# Reshaping a minibinder for a Chamaesiphon four-helix bundle

The starting design is a 63-residue minibinder that sits with its second and third helices against a four-helix bundle protein from Chamaesiphon. All structures and binding outcomes here are computed rather than measured.

Target sequence: MYSSTAGVGSSLQRLKRFPDYQHNQLLILAGIEMTIAYELLETRYKIWHSIYWKRSNAATKFAVNKKMEGIAFDAGTSIIEAGRLLDRYYDEYGVDEHDRNNWAEIIRSLISANRWLKEQFGKDCDFKQLTIDL

Starting binder sequence: MKELVRKMMEYMSPEDREEAEQLLKAVESFSPPEQKGLLERWIRNMIYKHPELADRFRDELLA

Computed backbone of the complex, before any changes:
Amino acid sequence: MYSSTAGVGSSLQRLKRFPDYQHNQLLILAGIEMTIAYELLETRYKIWHSIYWKRSNAATKFAVNKKMEGIAFDAGTSIIEAGRLLDRYYDEYGVDEHDRNNWAEIIRSLISANRWLKEQFGKDCDFKQLTIDL
Amino acid sequence: MKELVRKMMEYMSPEDREEAEQLLKAVESFSPPEQKGLLERWIRNMIYKHPELADRFRDELLA
């Protein structure tokens, strides 16, 4: 739940430690997508937390819920695009054997975050692409 | 859309501005549709974080 957001954040730090990160545009863009996803999930949590601690009418709650759904959709899109970028990197360059565990942890965290978003907000996030290459 | 990101950078924290510069540099390796999607999500994220930007860039955001 909350651990999926933390998982994306920790996996972003793992990605930034890859030797090629500073020099490969696929890894840099994947890192940017993961950053966007992390920040969107934090933003959604802050919005949710602010509205549930305050009194609000039904119209306000409806508008806030629609906003949170949009944020979740964008986060899910960024998670999927990060996975696609990492998959393209792997297809083109591969990953050295000693880095494969860290790579697998990054991919698993994106899959976990995608599943969590699907569970919370329905089927707007395409889970299928992230499971193909592990 | 890159031009909008550059204009928005004038109203951002140093950290967000650095991310925007890295974003603009990195997207040049992508096709135009991939650039557009990523830039749109980044812009929406900034608006979510700083809602006052929606009013300031209203015309550009509606275009």
């Amino acid at each position: 739940m909350y651990s999926s957001t933390a998982g994306v954040g920790s996996s972003l730090q793992r990605l930034k430690r890859f030797p090629d990160y500073q020099h490969n545009q696929l890894l840099i863009l994947a890192g940017i997508e993961m950053t966007i996803a992390y920040e969107l999930l934090e933003t959604r949590y802050k919005i949710w937390h602010s509205i549930y601690w305050k009194r609000s009418n039904a119209a306000t709650k409806f508008a806030v819920n629609k906003k949170m759904e949009g944020i979740a959709f964008d986060a899910g899109t960024s998670i999927i695009e990060a996975g696609r970028l990492l998959d393209r990197y792997y297809d083109e360059y591969g990953v050295d054997e000693h880095d494969r565990n860290n790579w697998a942890e990054i991919i698993r965290s994106l899959i976990s975050a995608n599943r969590w978003l699907k569970e919370q907000f329905g089927k707007d996030c395409d889970f299928k692409q992230l499971t193909i290459d592990l | 859309m890159k031009e909008l990101v550059r204009k928005m950078m004038e109203y951002m924290s140093p950290e967000d501005r650095e991310e925007a510069e890295q974003l603009l540099k990195a997207v040049e390796s992508f096709s135009p549709p991939e650039q557009k999607g990523l830039l749109e999500r980044w812009i929406r994220n900034m608006i979510y974080k700083h809602p006052e930007l929606a009013d300031r860039f209203r015309d550009e955001l509606l275009a």

The binder's L23, A26, F30 and W42 cover a hydrophobic strip that includes target L29, I32 and I36. Beside it, binder R41, R44 and K49 form salt bridges with target E33, D74 and E39, respectively. Each design below alters the best binder so far, called the parent, and is compared with it.

## 1. N45H

Would you keep the N45H design or drop it?

Prediction: Drop it; binding suffers. On helix 3, binder N45 hydrogen-bonds to target E39 and touches target L40. Histidine preserves both interactions and also reaches target I36, so the contacts do not explain the decline.

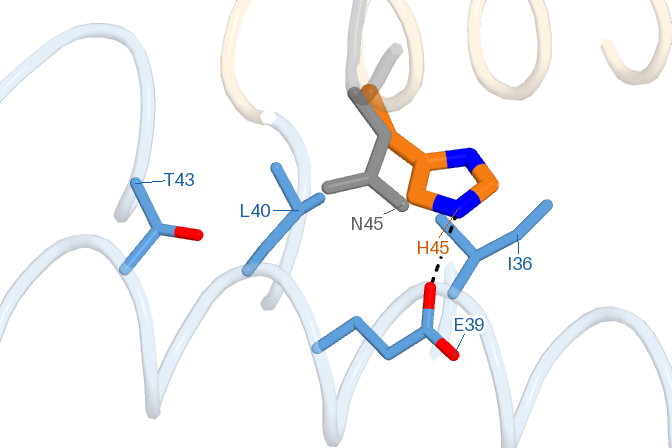
N45H, with the old side chain in gray, the new one in orange, and target I36, E39, L40 and T43 in blue. Throughout, dashed lines are the polar contacts of just the one model drawn; the description keeps to bonds found in a majority of the models.

## 2. K49Y

Is there any binding penalty from K49Y?

Prediction: Yes, there is a penalty. Tyrosine lies against target E39 and T43 and hydrogen-bonds to target E42, but these contacts apparently cannot replace lysine's salt bridge with E39.

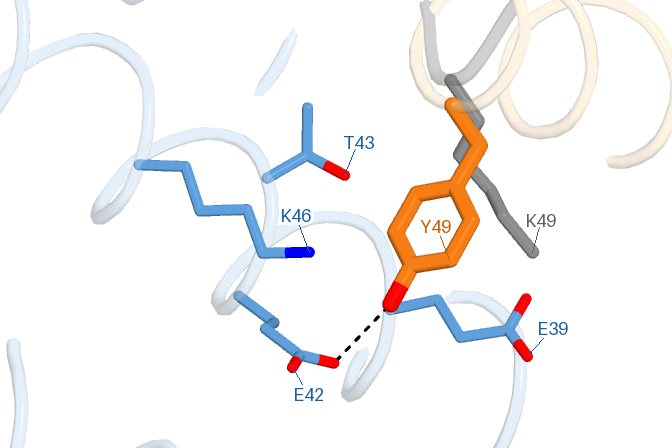
K49Y beside target E39, E42, T43 and K46.

## 3. E34D

Does E34D give better affinity than the parent has?

Prediction: No, about equal affinity. The shorter aspartate loses the salt bridge to target R88 and finds no lasting partner, suggesting that this bridge contributes little. The parent keeps E34.

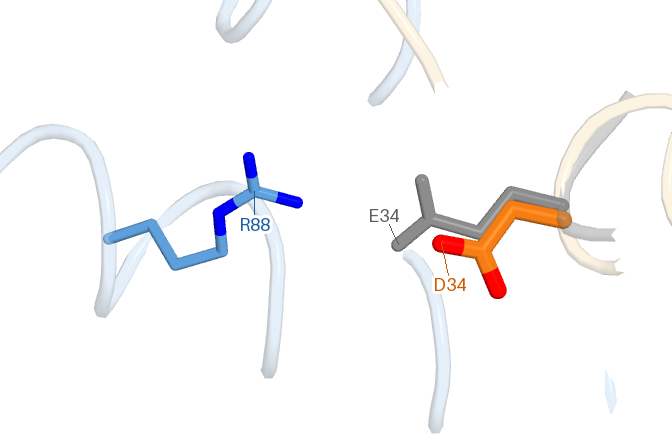
E34D near target R88.

## 4. R41S

Will the target be bound less tightly after R41S?

Prediction: Yes, far less tightly. Binder R41 reaches from helix 3 to pair with target E33, touch target D74 and T77, and hydrogen-bond to target S78. With serine, the binder cannot be placed reliably, probably because both the reach and the positive charge are gone.

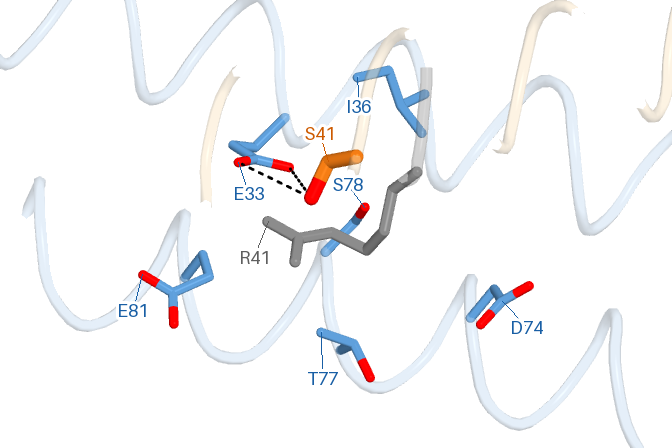
R41S with target E33, I36, D74, T77, S78 and E81.

## 5. N45E

Would you keep N45E or drop it?

Prediction: Drop it; binding suffers badly. No dependable bound arrangement emerges. A likely cause is that an amide able to donate a hydrogen bond to target E39 becomes an acid that repels it.

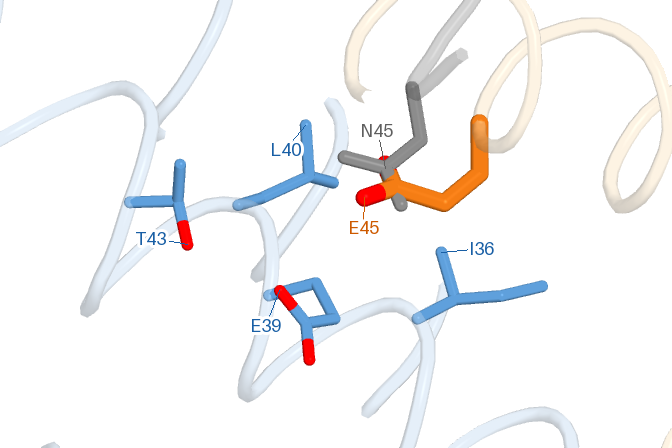
N45E with target I36, E39, L40 and T43.

## 6. Y48R

Does Y48R carry any binding penalty?

Prediction: None; it brings a large bonus. On helix 3, tyrosine rests against target L40, K67 and I71. Arginine keeps the L40 contact and trades the others for packing and a hydrogen bond with target T43. Its charge may also suit this acidic face, although it forms no salt bridge.

Helix 2 gains contacts too: binder E19, A26 and V27 now meet target I32, Q25 and L29, respectively, and the binder acids D16 and E19 no longer sit close to target E39. The benefit may therefore involve the whole binder's seating. This design becomes the parent.

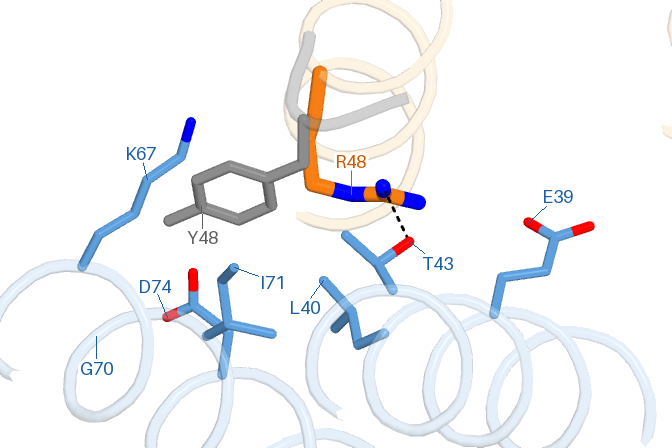
Y48R among target E39, L40, T43, K67, I71 and D74.

## 7. K49L

Does K49L give this binder better affinity than its parent?

Prediction: No, poorer affinity. Leucine touches target E39 and L40 but cannot form a salt bridge, and binder V27 and L38 lose their packing. Both tyrosine and leucine fall short here, which suggests that lysine's charge matters.

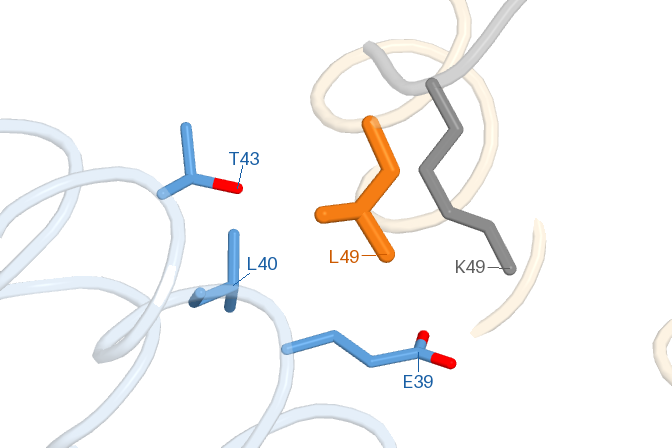
K49L beside target E39, L40 and T43.

## 8. E15K

Will the target be held less tightly after E15K?

Prediction: No, about equally tightly. Neither side chain at this helix 2 position makes lasting contact with the target, which probably explains why reversing the charge does so little. The change is not carried forward.

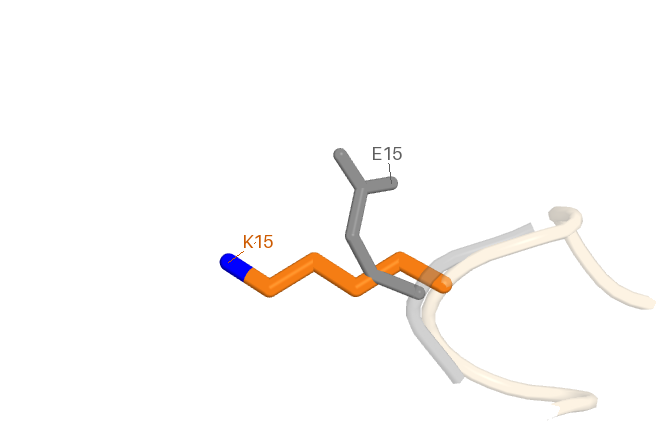
E15K, with no target residue near enough to draw.

## 9. R48K

Would you keep the R48K design or drop it?

Prediction: Drop it; binding suffers greatly. Lysine still touches target L40 and gains a salt bridge to target D74, but loses the packing and hydrogen bond with target T43. Positive charge alone seems insufficient; arginine's broad, hydrogen-bonding tip may be what fits.

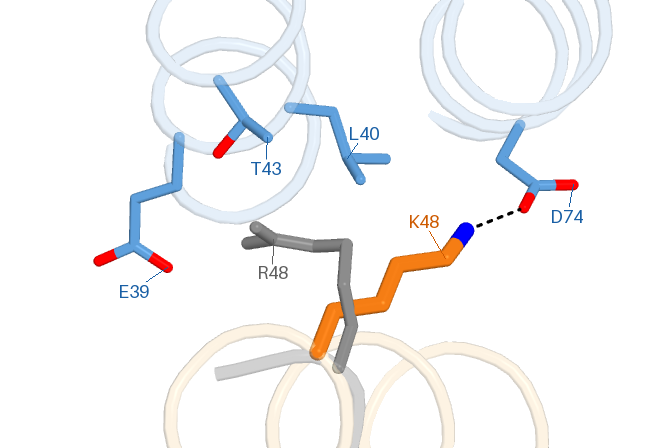
R48K with target E39, L40, T43 and D74.

## 10. E19V+F30W

Is there any binding penalty from E19V+F30W?

Prediction: Yes, a large one. Valine maintains the contact with target I32. In the loop between helices 2 and 3, the bulkier tryptophan touches target L29 and L85 but loses target L26. Binder A26 and V27 also lose packing, and the bridge to target R88 disappears. Neither change can be blamed alone.

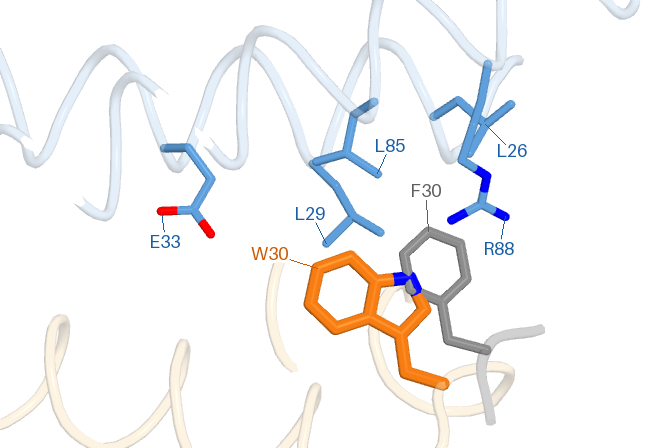
F30W with target L26, L29, E33, L85 and R88.

## 11. E19K

Does E19K improve on the parent's affinity?

Prediction: No, affinity is much poorer. Lysine leaves target I32 to touch target T35 and pair with target E39. Meanwhile, binder A26 loses target Q25, and binder V27 and L38 lose target L29. The new salt bridge may come at the expense of seating along the hydrophobic strip.

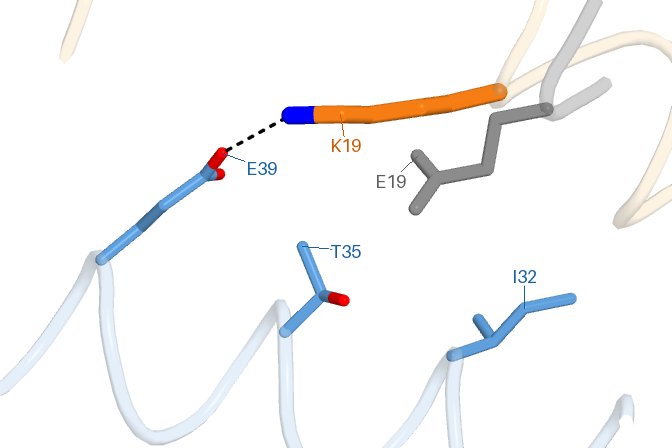
E19K beside target I32, T35 and E39.

## 12. E19M+F30M

Will the target be bound less tightly after E19M+F30M?

Prediction: No, about equally tightly. Binder M19 keeps target I32 and adds target T35, while binder M30 retains only target L29. The effects could cancel, or both could be small. Binder A26, V27 and E34 lose the same contacts as in design 10, so those losses alone cannot explain that decline. The parent stays.

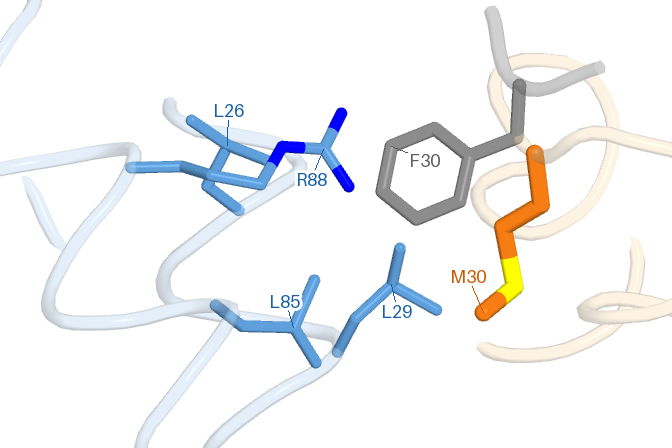
F30M with target L26, L29, L85 and R88.

## 13. A26V

Would you keep A26V or drop it?

Prediction: Drop it; binding suffers severely. Valine meets the same target residues as alanine, Q25, I28 and L29, but neighboring binder V27 loses its contact. Helix 2 may lie too close to the target here to accommodate a branched side chain.

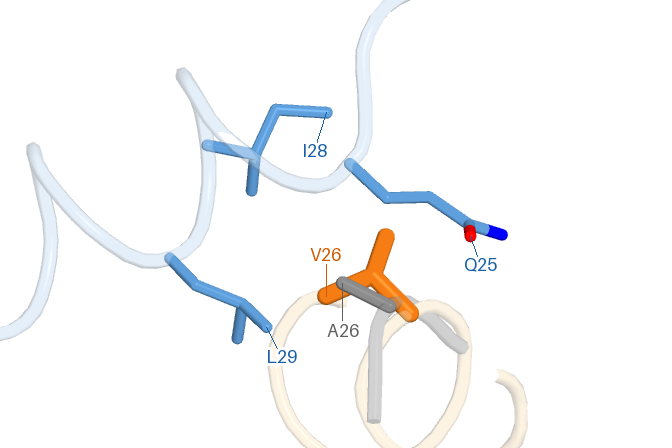
A26V facing target Q25, I28 and L29.

## 14. V27Y

Does V27Y carry any binding penalty?

Prediction: Yes, it does. Valine leans on target L29, whereas tyrosine makes no stable contact. The large ring may be unable to use the space that valine fills.

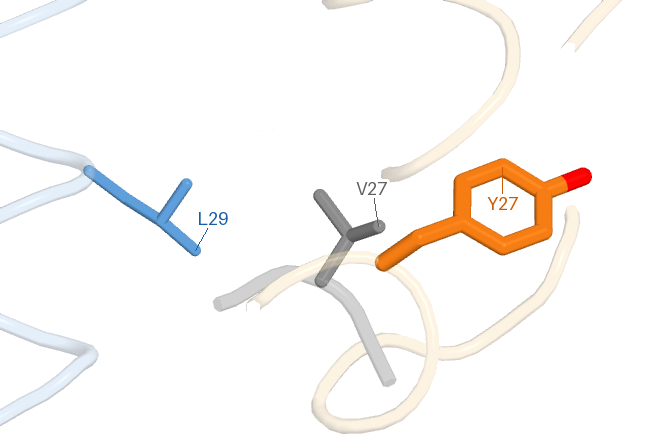
V27Y near target L29.

## 15. L38H

Does L38H give better affinity than the parent has?

Prediction: Yes, better affinity. On helix 3, histidine preserves leucine's packing against target L29 and E33 and adds a hydrogen bond to E33. Binder R41 gains packing against that glutamate too. A polar ring seems well suited to this border between hydrophobic and acidic surface. This design becomes the parent.

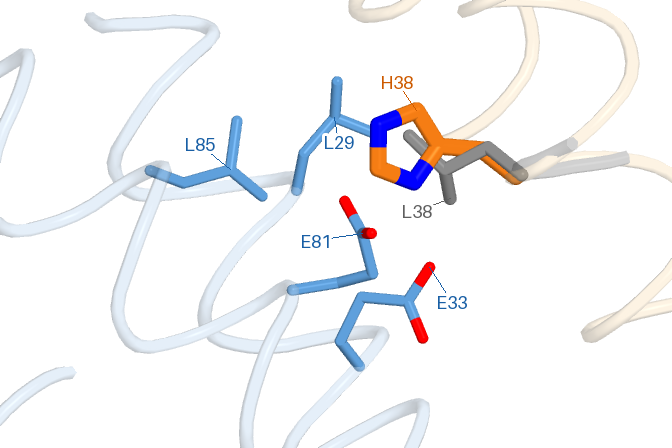
L38H with target L29, E33, E81 and L85.

## 16. F30R+H50Y

Will the target be held less tightly after F30R+H50Y?

Prediction: No, more tightly. Arginine keeps target L29 but gives up phenylalanine's contacts with target Q25, L26 and L85, and sits near the similarly charged target R88. Binder position 50, also in a loop, has no lasting target contact before or after. The contacts do not explain the gain, and neither change can be credited alone. Both are carried forward.

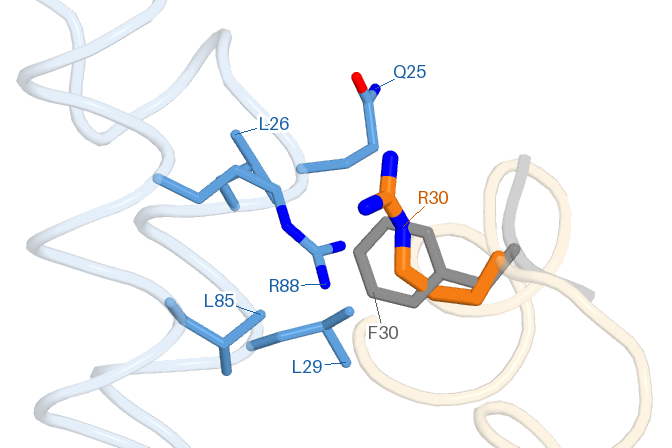
F30R with target Q25, L26, L29, L85 and R88.

## 17. R44N

Would you keep R44N or drop it?

Prediction: Either way; binding hardly shifts. Asparagine loses arginine's packing and salt bridge with target D74 and makes no lasting replacement, so that pairing appears dispensable. The parent keeps R44.

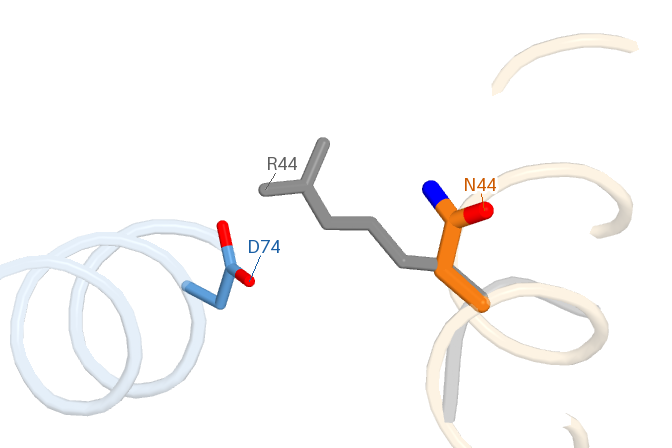
R44N near target D74.

## The resulting binder

The best design overall is Y48R+L38H+F30R+H50Y. It is predicted to bind far better than the starting design, with a confidently modelled interface.

Final binder sequence: MKELVRKMMEYMSPEDREEAEQLLKAVESRSPPEQKGHLERWIRNMIRKYPELADRFRDELLA

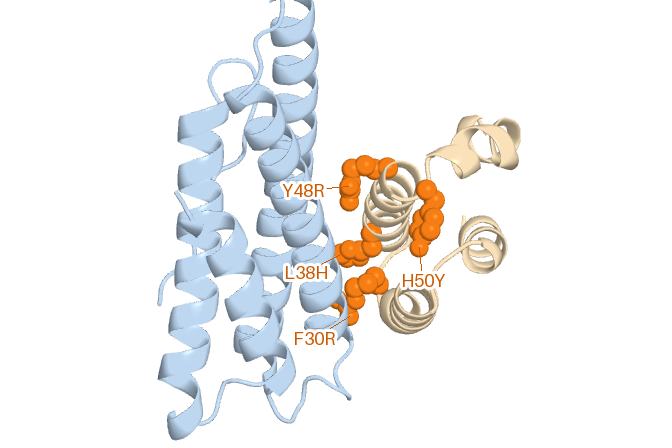
The final complex, with the target in pale blue, the binder in pale orange, and side chains that differ from the start as orange spheres.

## What does this target want from a binder?

The predictions favor a helix 3 rich in positive charges and hydrogen-bond donors. Binder H38 and R41 engage target E33, binder N45 and K49 engage target E39, and binder R48 meets target L40 and T43. They disfavor serine at binder position 41, glutamate or histidine at 45, lysine or tyrosine at 48, and the uncharged replacements tried at 49.

Along the hydrophobic strip, the predictions favor a small alanine at binder position 26 and valine over tyrosine at 27. Binder L23 and W42 cover target I32 and I36, though no design tests them. Loop position 30 need not be aromatic, but arginine is favored there only on evidence that includes H50Y. E19K and the pair E19V+F30W are best avoided.

Salt bridges vary in their predicted value. Those from binder E34 and R44 can each go at little cost, while new ones from K19 or K48 accompany large declines. The predictions favor polar contacts that are added with the surrounding packing intact, as with binder H38.